User: The target is a bacterial aromatase: MAAKTENSVTIDAPLERVWTFTNDVEAWPEYFDEYSAVEVLRRDGDTIDFRLTTRPDDQGQAWSWVSRRTADPATRTVRAHRLETGPFEYMRLRWFYTESGGRTTMRWVQEFELRDDAPFDDAAMVERLNTGSRKNMAHIKKILESAS

The starting design is a 70-residue minibinder: NEGTDEGLTPAERQARIYRRIVRGLKMVDAAGLDTPDEIRALIRKELPGDSVEESAQLVVEFVMYSSPDF

Where do they meet?

Advisor: The binder's first helix lies against target Pro119, Phe120 and Arg128, and its second meets the target loop carrying Asp57 and Asp58. The third runs between target Trp63 and Met125, and the tail reaches into a largely aromatic pocket. All structures and binding changes here are computed predictions, not laboratory measurements.

User: With that as the baseline, what does Ile21→Ala do?

Advisor: Ile21, in the first helix, rests on target Pro119. With alanine, predicted binding is much stronger, and this design becomes the baseline. Ala21 and binder Leu58 now touch target Phe120, while binder Val22 meets target Pro119 and binder Tyr18 hydrogen-bonds to the backbone of target Asp117. The smaller side chain probably lets the helix settle closer to this loop.

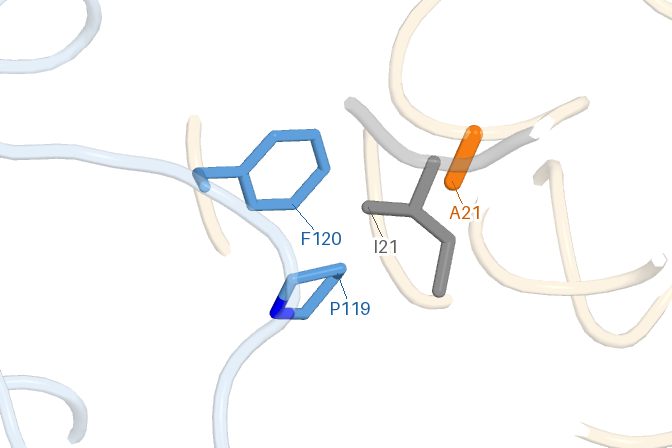
Ile21→Ala near target Pro119 and Phe120, with the old side chain gray, the new one orange and target residues blue. The close-ups each come from a single predicted structure, whose polar contacts are dashed; the description keeps to bonds found in a majority of the models.

User: What about Val59→Trp + Asp69→Ser?

Advisor: Val59, in the third helix, grazes target Phe120. In the tail, Asp69 hydrogen-bonds to target Trp65 and Ser67 and forms a salt bridge with target Arg82. The pair is predicted to be strongly deleterious and is dropped. The binder cannot be placed reliably, so contacts offer no explanation. Tryptophan may be too bulky, but its effect is not isolated.

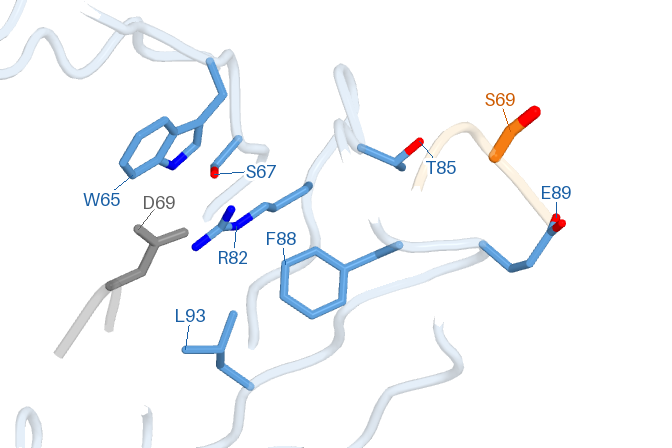
Asp69→Ser laid onto the baseline's pose, with target residues including Trp65, Ser67 and Arg82.

User: And Val59→Leu alone?

Advisor: This enlarges the side chain that skims target Phe120. Predicted affinity is lower, so valine stays. Leu59 makes fuller contact with that ring, but binder Leu58 loses it, and binder Tyr65 leaves target Trp63. Extra bulk here seems to displace other contacts along the helix.

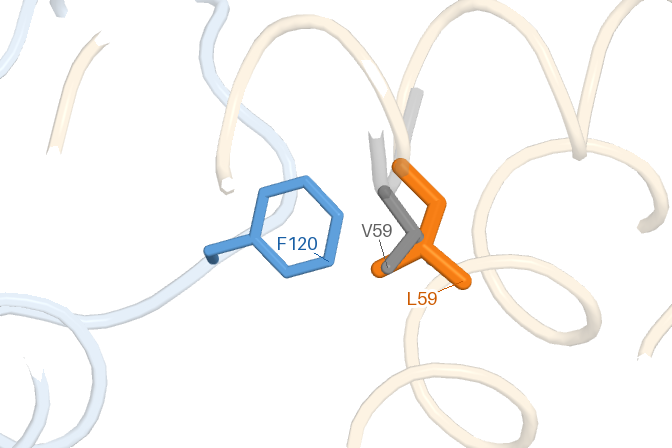
Val59→Leu beside target Phe120.

User: How does Ser67→Lys + Pro68→Asn fare?

Advisor: In the tail, Ser67 touches target Trp65 and has a backbone hydrogen bond to target Arg82. Pro68 touches target Gly132 and has one to target Tyr35. The pair is predicted to be beneficial and joins the baseline. Both backbone bonds persist, Lys67 adds a salt bridge with target Glu34, and Asn68 hydrogen-bonds to target Ser133 and Asn136. Either substitution could help by satisfying polar groups around the pocket.

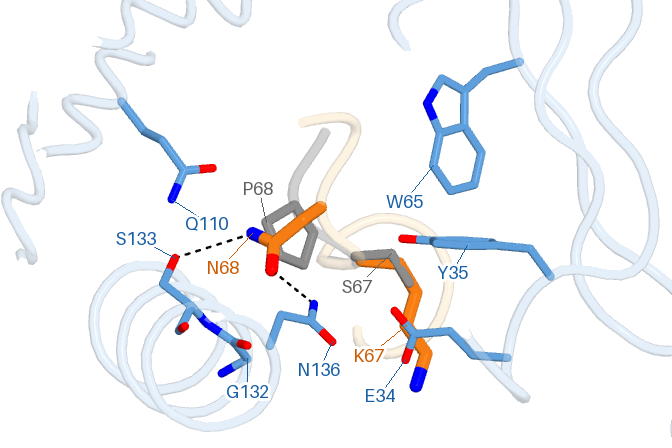
Ser67→Lys + Pro68→Asn among target residues including Glu34, Tyr35, Ser133 and Asn136.

User: What happens with Phe62→Tyr + Lys67→Glu?

Advisor: Phe62, in the third helix, nestles among target Leu114, Phe120, Ala124, Met125 and Arg128, while Lys67 pairs with target Glu34. Predicted binding is far weaker, and the baseline stands. No trustworthy arrangement emerges. A hydroxyl may be unwelcome in that mostly nonpolar patch, and glutamate could repel target Glu34.

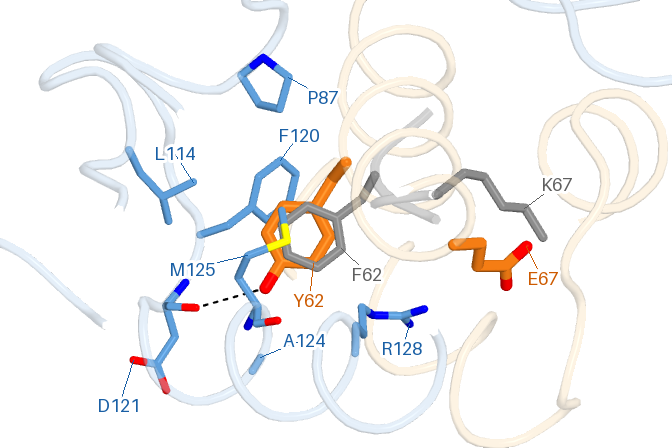
The Phe62→Tyr + Lys67→Glu design, with target residues including Leu114, Phe120 and Met125.

User: And Val60→Tyr?

Advisor: Val60, also in the third helix, leans on target Trp63. Tyrosine gives much lower predicted affinity and is not kept. It still touches that tryptophan, but binder Glu61 loses its hydrogen bond to it. The larger ring may disturb a close fit, though the contacts change little for so large an effect.

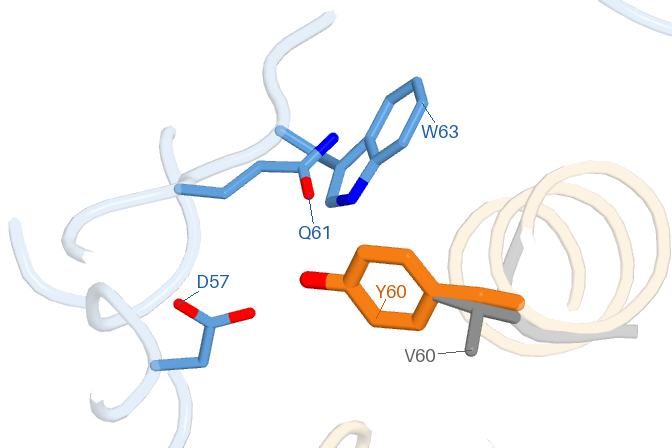
Val60→Tyr with target Asp57, Gln61 and Trp63.

User: What about Asp34→Asn + Met64→Arg?

Advisor: Asp34, in a binder loop, forms a salt bridge with target Lys135. Met64, in the third helix, lies against target Thr54 and Trp63. Together the substitutions are predicted to be highly deleterious, and neither is retained. Asn34 trades the salt bridge for a hydrogen bond to target Arg128. Arg64 keeps target Trp63 and bonds to the backbone of target Ser64, but leaves target Thr54. Losing a charge pair and putting a charge in methionine's place could both contribute.

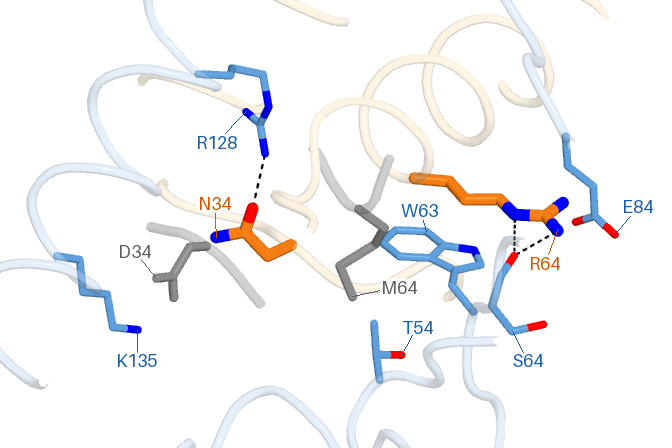
Asp34→Asn + Met64→Arg with target residues including Trp63, Ser64, Arg128 and Lys135.

User: What does Leu25→Tyr do?

Advisor: Leu25, in the first helix, contacts target Phe120. The substitution is predicted to be neutral, so leucine stays. Tyr25 keeps that contact, reaches target Ala124 and hydrogen-bonds to target Arg128. However, binder Asp34 loses its salt bridge and binder Val22 leaves target Phe120, so gains and losses may cancel.

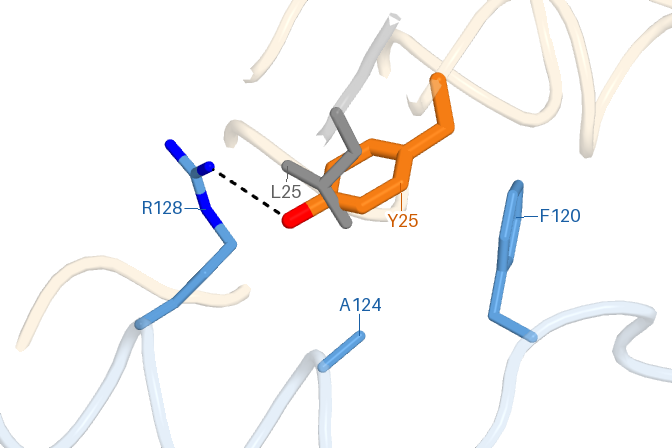
Leu25→Tyr with target Phe120, Ala124 and Arg128.

User: And Arg40→His + Val63→Tyr?

Advisor: Arg40, in the second helix, forms a salt bridge with target Asp57 and a hydrogen bond with target Gln61. Val63, in the third, touches target Arg128. Predicted binding is weaker, leaving the baseline unchanged. Tyr63 adds a hydrogen bond to target Arg128, but His40 finds no lasting partner. Shorter and mostly uncharged, histidine probably suits the acidic loop less well, although the tyrosine may share responsibility.

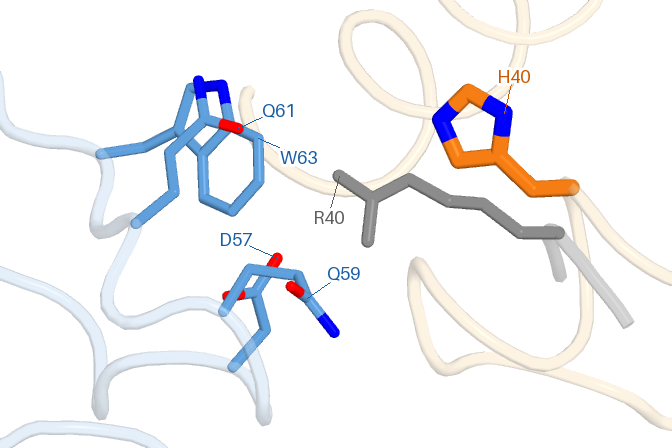
Arg40→His with target Asp57, Gln59, Gln61 and Trp63.

User: How about Tyr65→Ser + Ser66→Leu?

Advisor: At the end of the third helix, Tyr65 touches target Trp63, Trp65, Gly86 and Pro87, with a backbone hydrogen bond to target Arg82. Ser66 meets target Met125 and Arg128. This design has lower predicted affinity and is set aside. Ser65 retains only target Pro87, while Leu66 contacts target Pro87, Phe88 and Met125. Binder Ala21 and Leu58 both lose target Phe120, suggesting that one or both substitutions shift how the binder sits.

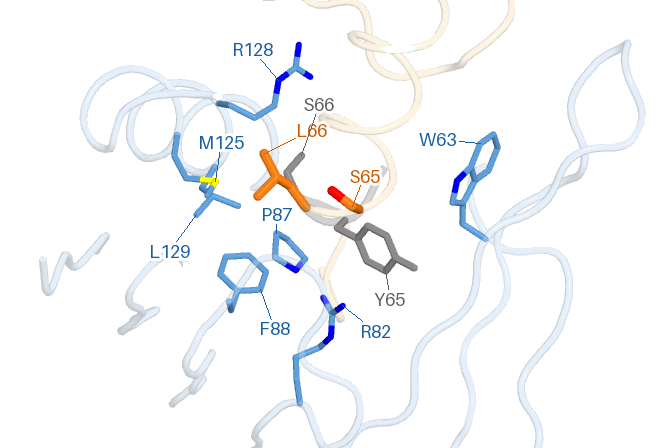
Tyr65→Ser + Ser66→Leu among target residues including Trp63, Pro87, Phe88 and Met125.

User: What comes of Tyr18→Phe + Phe62→Val?

Advisor: Tyr18, in the first helix, touches target Pro119 and bonds to the backbone of target Asp117. Phe62 fills the patch around target Phe120 and Met125. The pair is predicted to be deleterious and is dropped. Phe18 lacks the hydroxyl for that bond, and Val62 gains target Pro87 but loses target Leu114, Ala124 and Arg128. Either the missing bond or the emptier patch could be responsible.

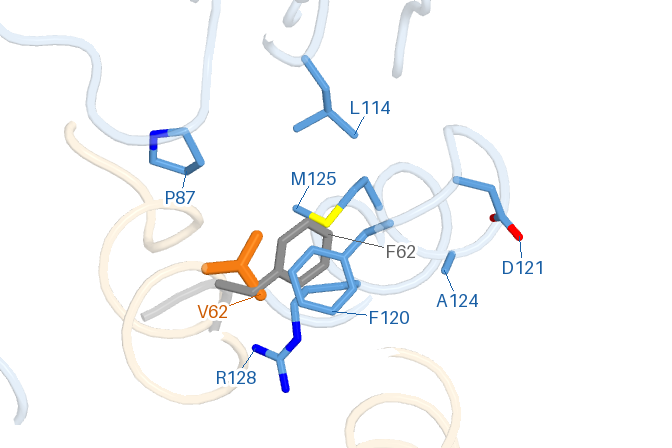
Phe62→Val with target residues including Pro87, Leu114, Phe120 and Met125.

User: And Leu58→Ala + Phe62→Lys?

Advisor: Both original third-helix residues contact target Phe120. Predicted affinity is far lower, so the baseline holds. The binder's placement is too uncertain to describe contacts. Trimming one nonpolar side chain and charging another plausibly undermines the hydrophobic patch.

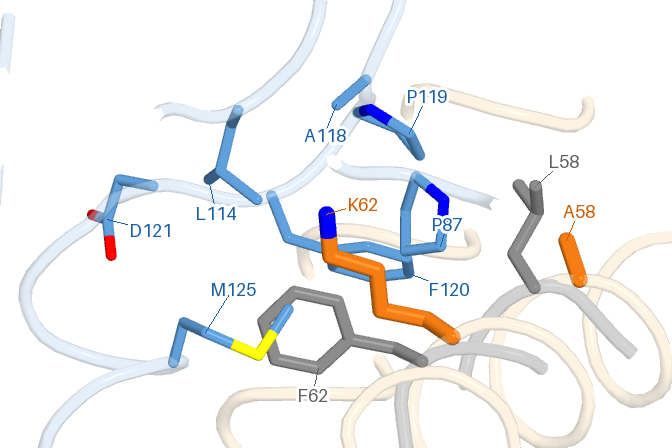
Leu58→Ala + Phe62→Lys with target residues including Leu114, Pro119, Phe120 and Met125.

User: What about Asp69→Ala?

Advisor: Asp69 hydrogen-bonds to target Trp65 and Ser67 and pairs with target Arg82. Predicted binding is about the same, and aspartate stays. Ala69 instead touches target Trp28 and Tyr35, with a backbone hydrogen bond to the latter. The tail appears able to rearrange, exchanging polar contacts for nonpolar ones.

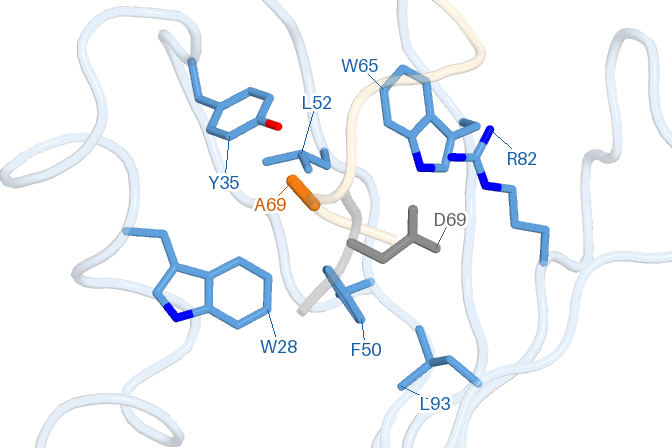
Asp69→Ala among target residues including Trp28, Tyr35, Trp65 and Arg82.

User: And Ser66→Asp?

Advisor: Ser66 sits against target Met125 and Arg128. Aspartate is predicted to be strongly deleterious and is not adopted. It forms a salt bridge with target Arg128, but binder Lys67 loses its bridge to target Glu34, and binder Asn68 its bond to target Asn136. Burying a charge and disturbing the tail may cost more than the new pairing returns.

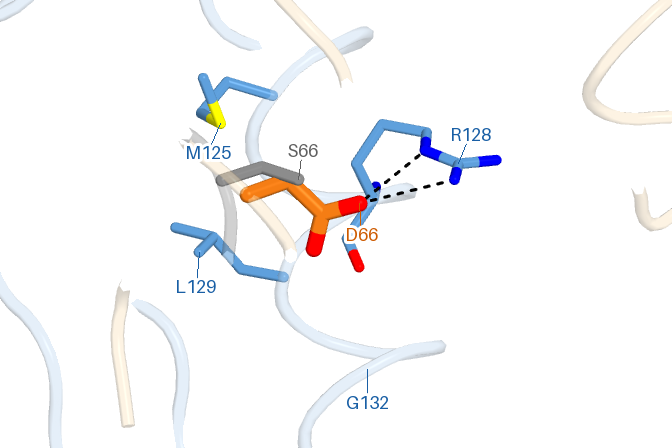
Ser66→Asp with target Met125, Arg128, Leu129 and Gly132.

User: What does Asp29→Leu + Tyr65→Asn do?

Advisor: Asp29, in the first helix, forms a salt bridge with target Arg128, and Tyr65 lies against target Trp63, Trp65, Gly86 and Pro87. Predicted affinity is higher, making this the baseline. Leu29 contacts target Glu127, Arg128 and Thr131. Asn65 keeps target Pro87 and the backbone bond to target Arg82, while binder Ser66 and the backbone of binder Val63 gain hydrogen bonds to target Arg128. Leucine may suit the nonpolar stretches of those target side chains while freeing the arginine for other partners, but neither substitution can be credited alone.

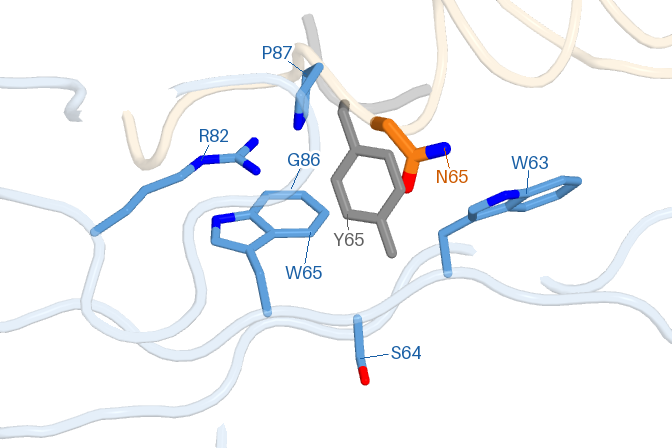
Tyr65→Asn with target residues including Trp63, Trp65, Arg82 and Pro87.

User: And Asp34→His?

Advisor: Binder Asp34 pairs with target Lys135 but also lies near the like-charged target Glu34. Predicted binding is weaker with histidine, so aspartate stays. His34 touches target Lys135 without forming a salt bridge, suggesting that the attraction outweighs the nearby repulsion.

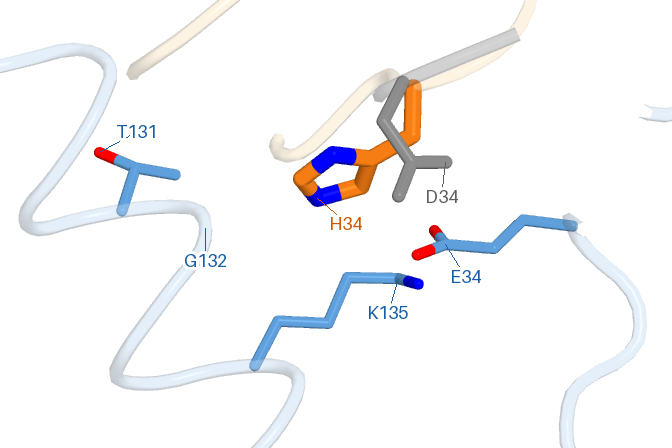
Asp34→His with target Glu34, Thr131, Gly132 and Lys135.

User: Which design is best overall?

Advisor: It carries Ile21→Ala + Asp29→Leu + Tyr65→Asn + Ser67→Lys + Pro68→Asn. Its predicted binding is much stronger than the starting design's, and its interface is modelled with confidence.

Its sequence is: NEGTDEGLTPAERQARIYRRAVRGLKMVLAAGLDTPDEIRALIRKELPGDSVEESAQLVVEFVMNSKNDF

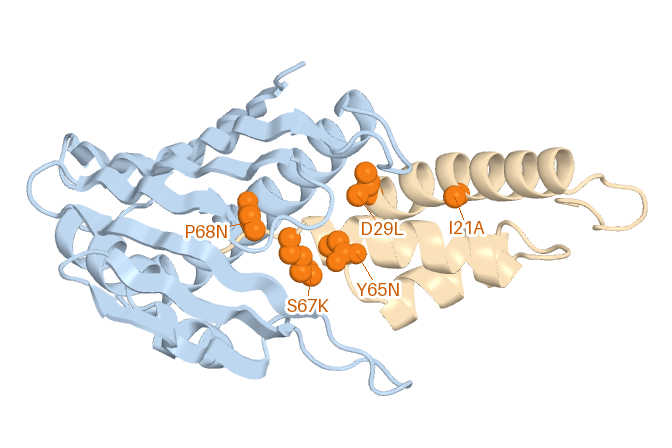
The final complex, with the target pale blue, the binder pale orange and side chains that differ from the start as orange spheres.

User: What does this target want from a binder?

Advisor: The predictions favor a close nonpolar fit around target Phe120, with a small binder residue at 21 alongside Val22, Leu25 and Phe62. Every design replacing Phe62 fares worse, though each carries a second substitution. Against target Trp63, they favor compact Val60 and probably nonpolar Met64.

Around those patches, the favored design matches charges: binder Asp34 with target Lys135, binder Arg40 with target Asp57, and binder Lys67 with target Glu34. Lys67 is favored together with Asn68, as is Leu29 with Asn65. Binder position 25 tolerates tyrosine and 69 tolerates alanine.

The predictions argue against extra bulk at binder positions 59 and 60, a negative charge at 66, and removing the charge at 34. They also caution against judging a substitution by its own new contacts, since these can come with losses elsewhere on the interface.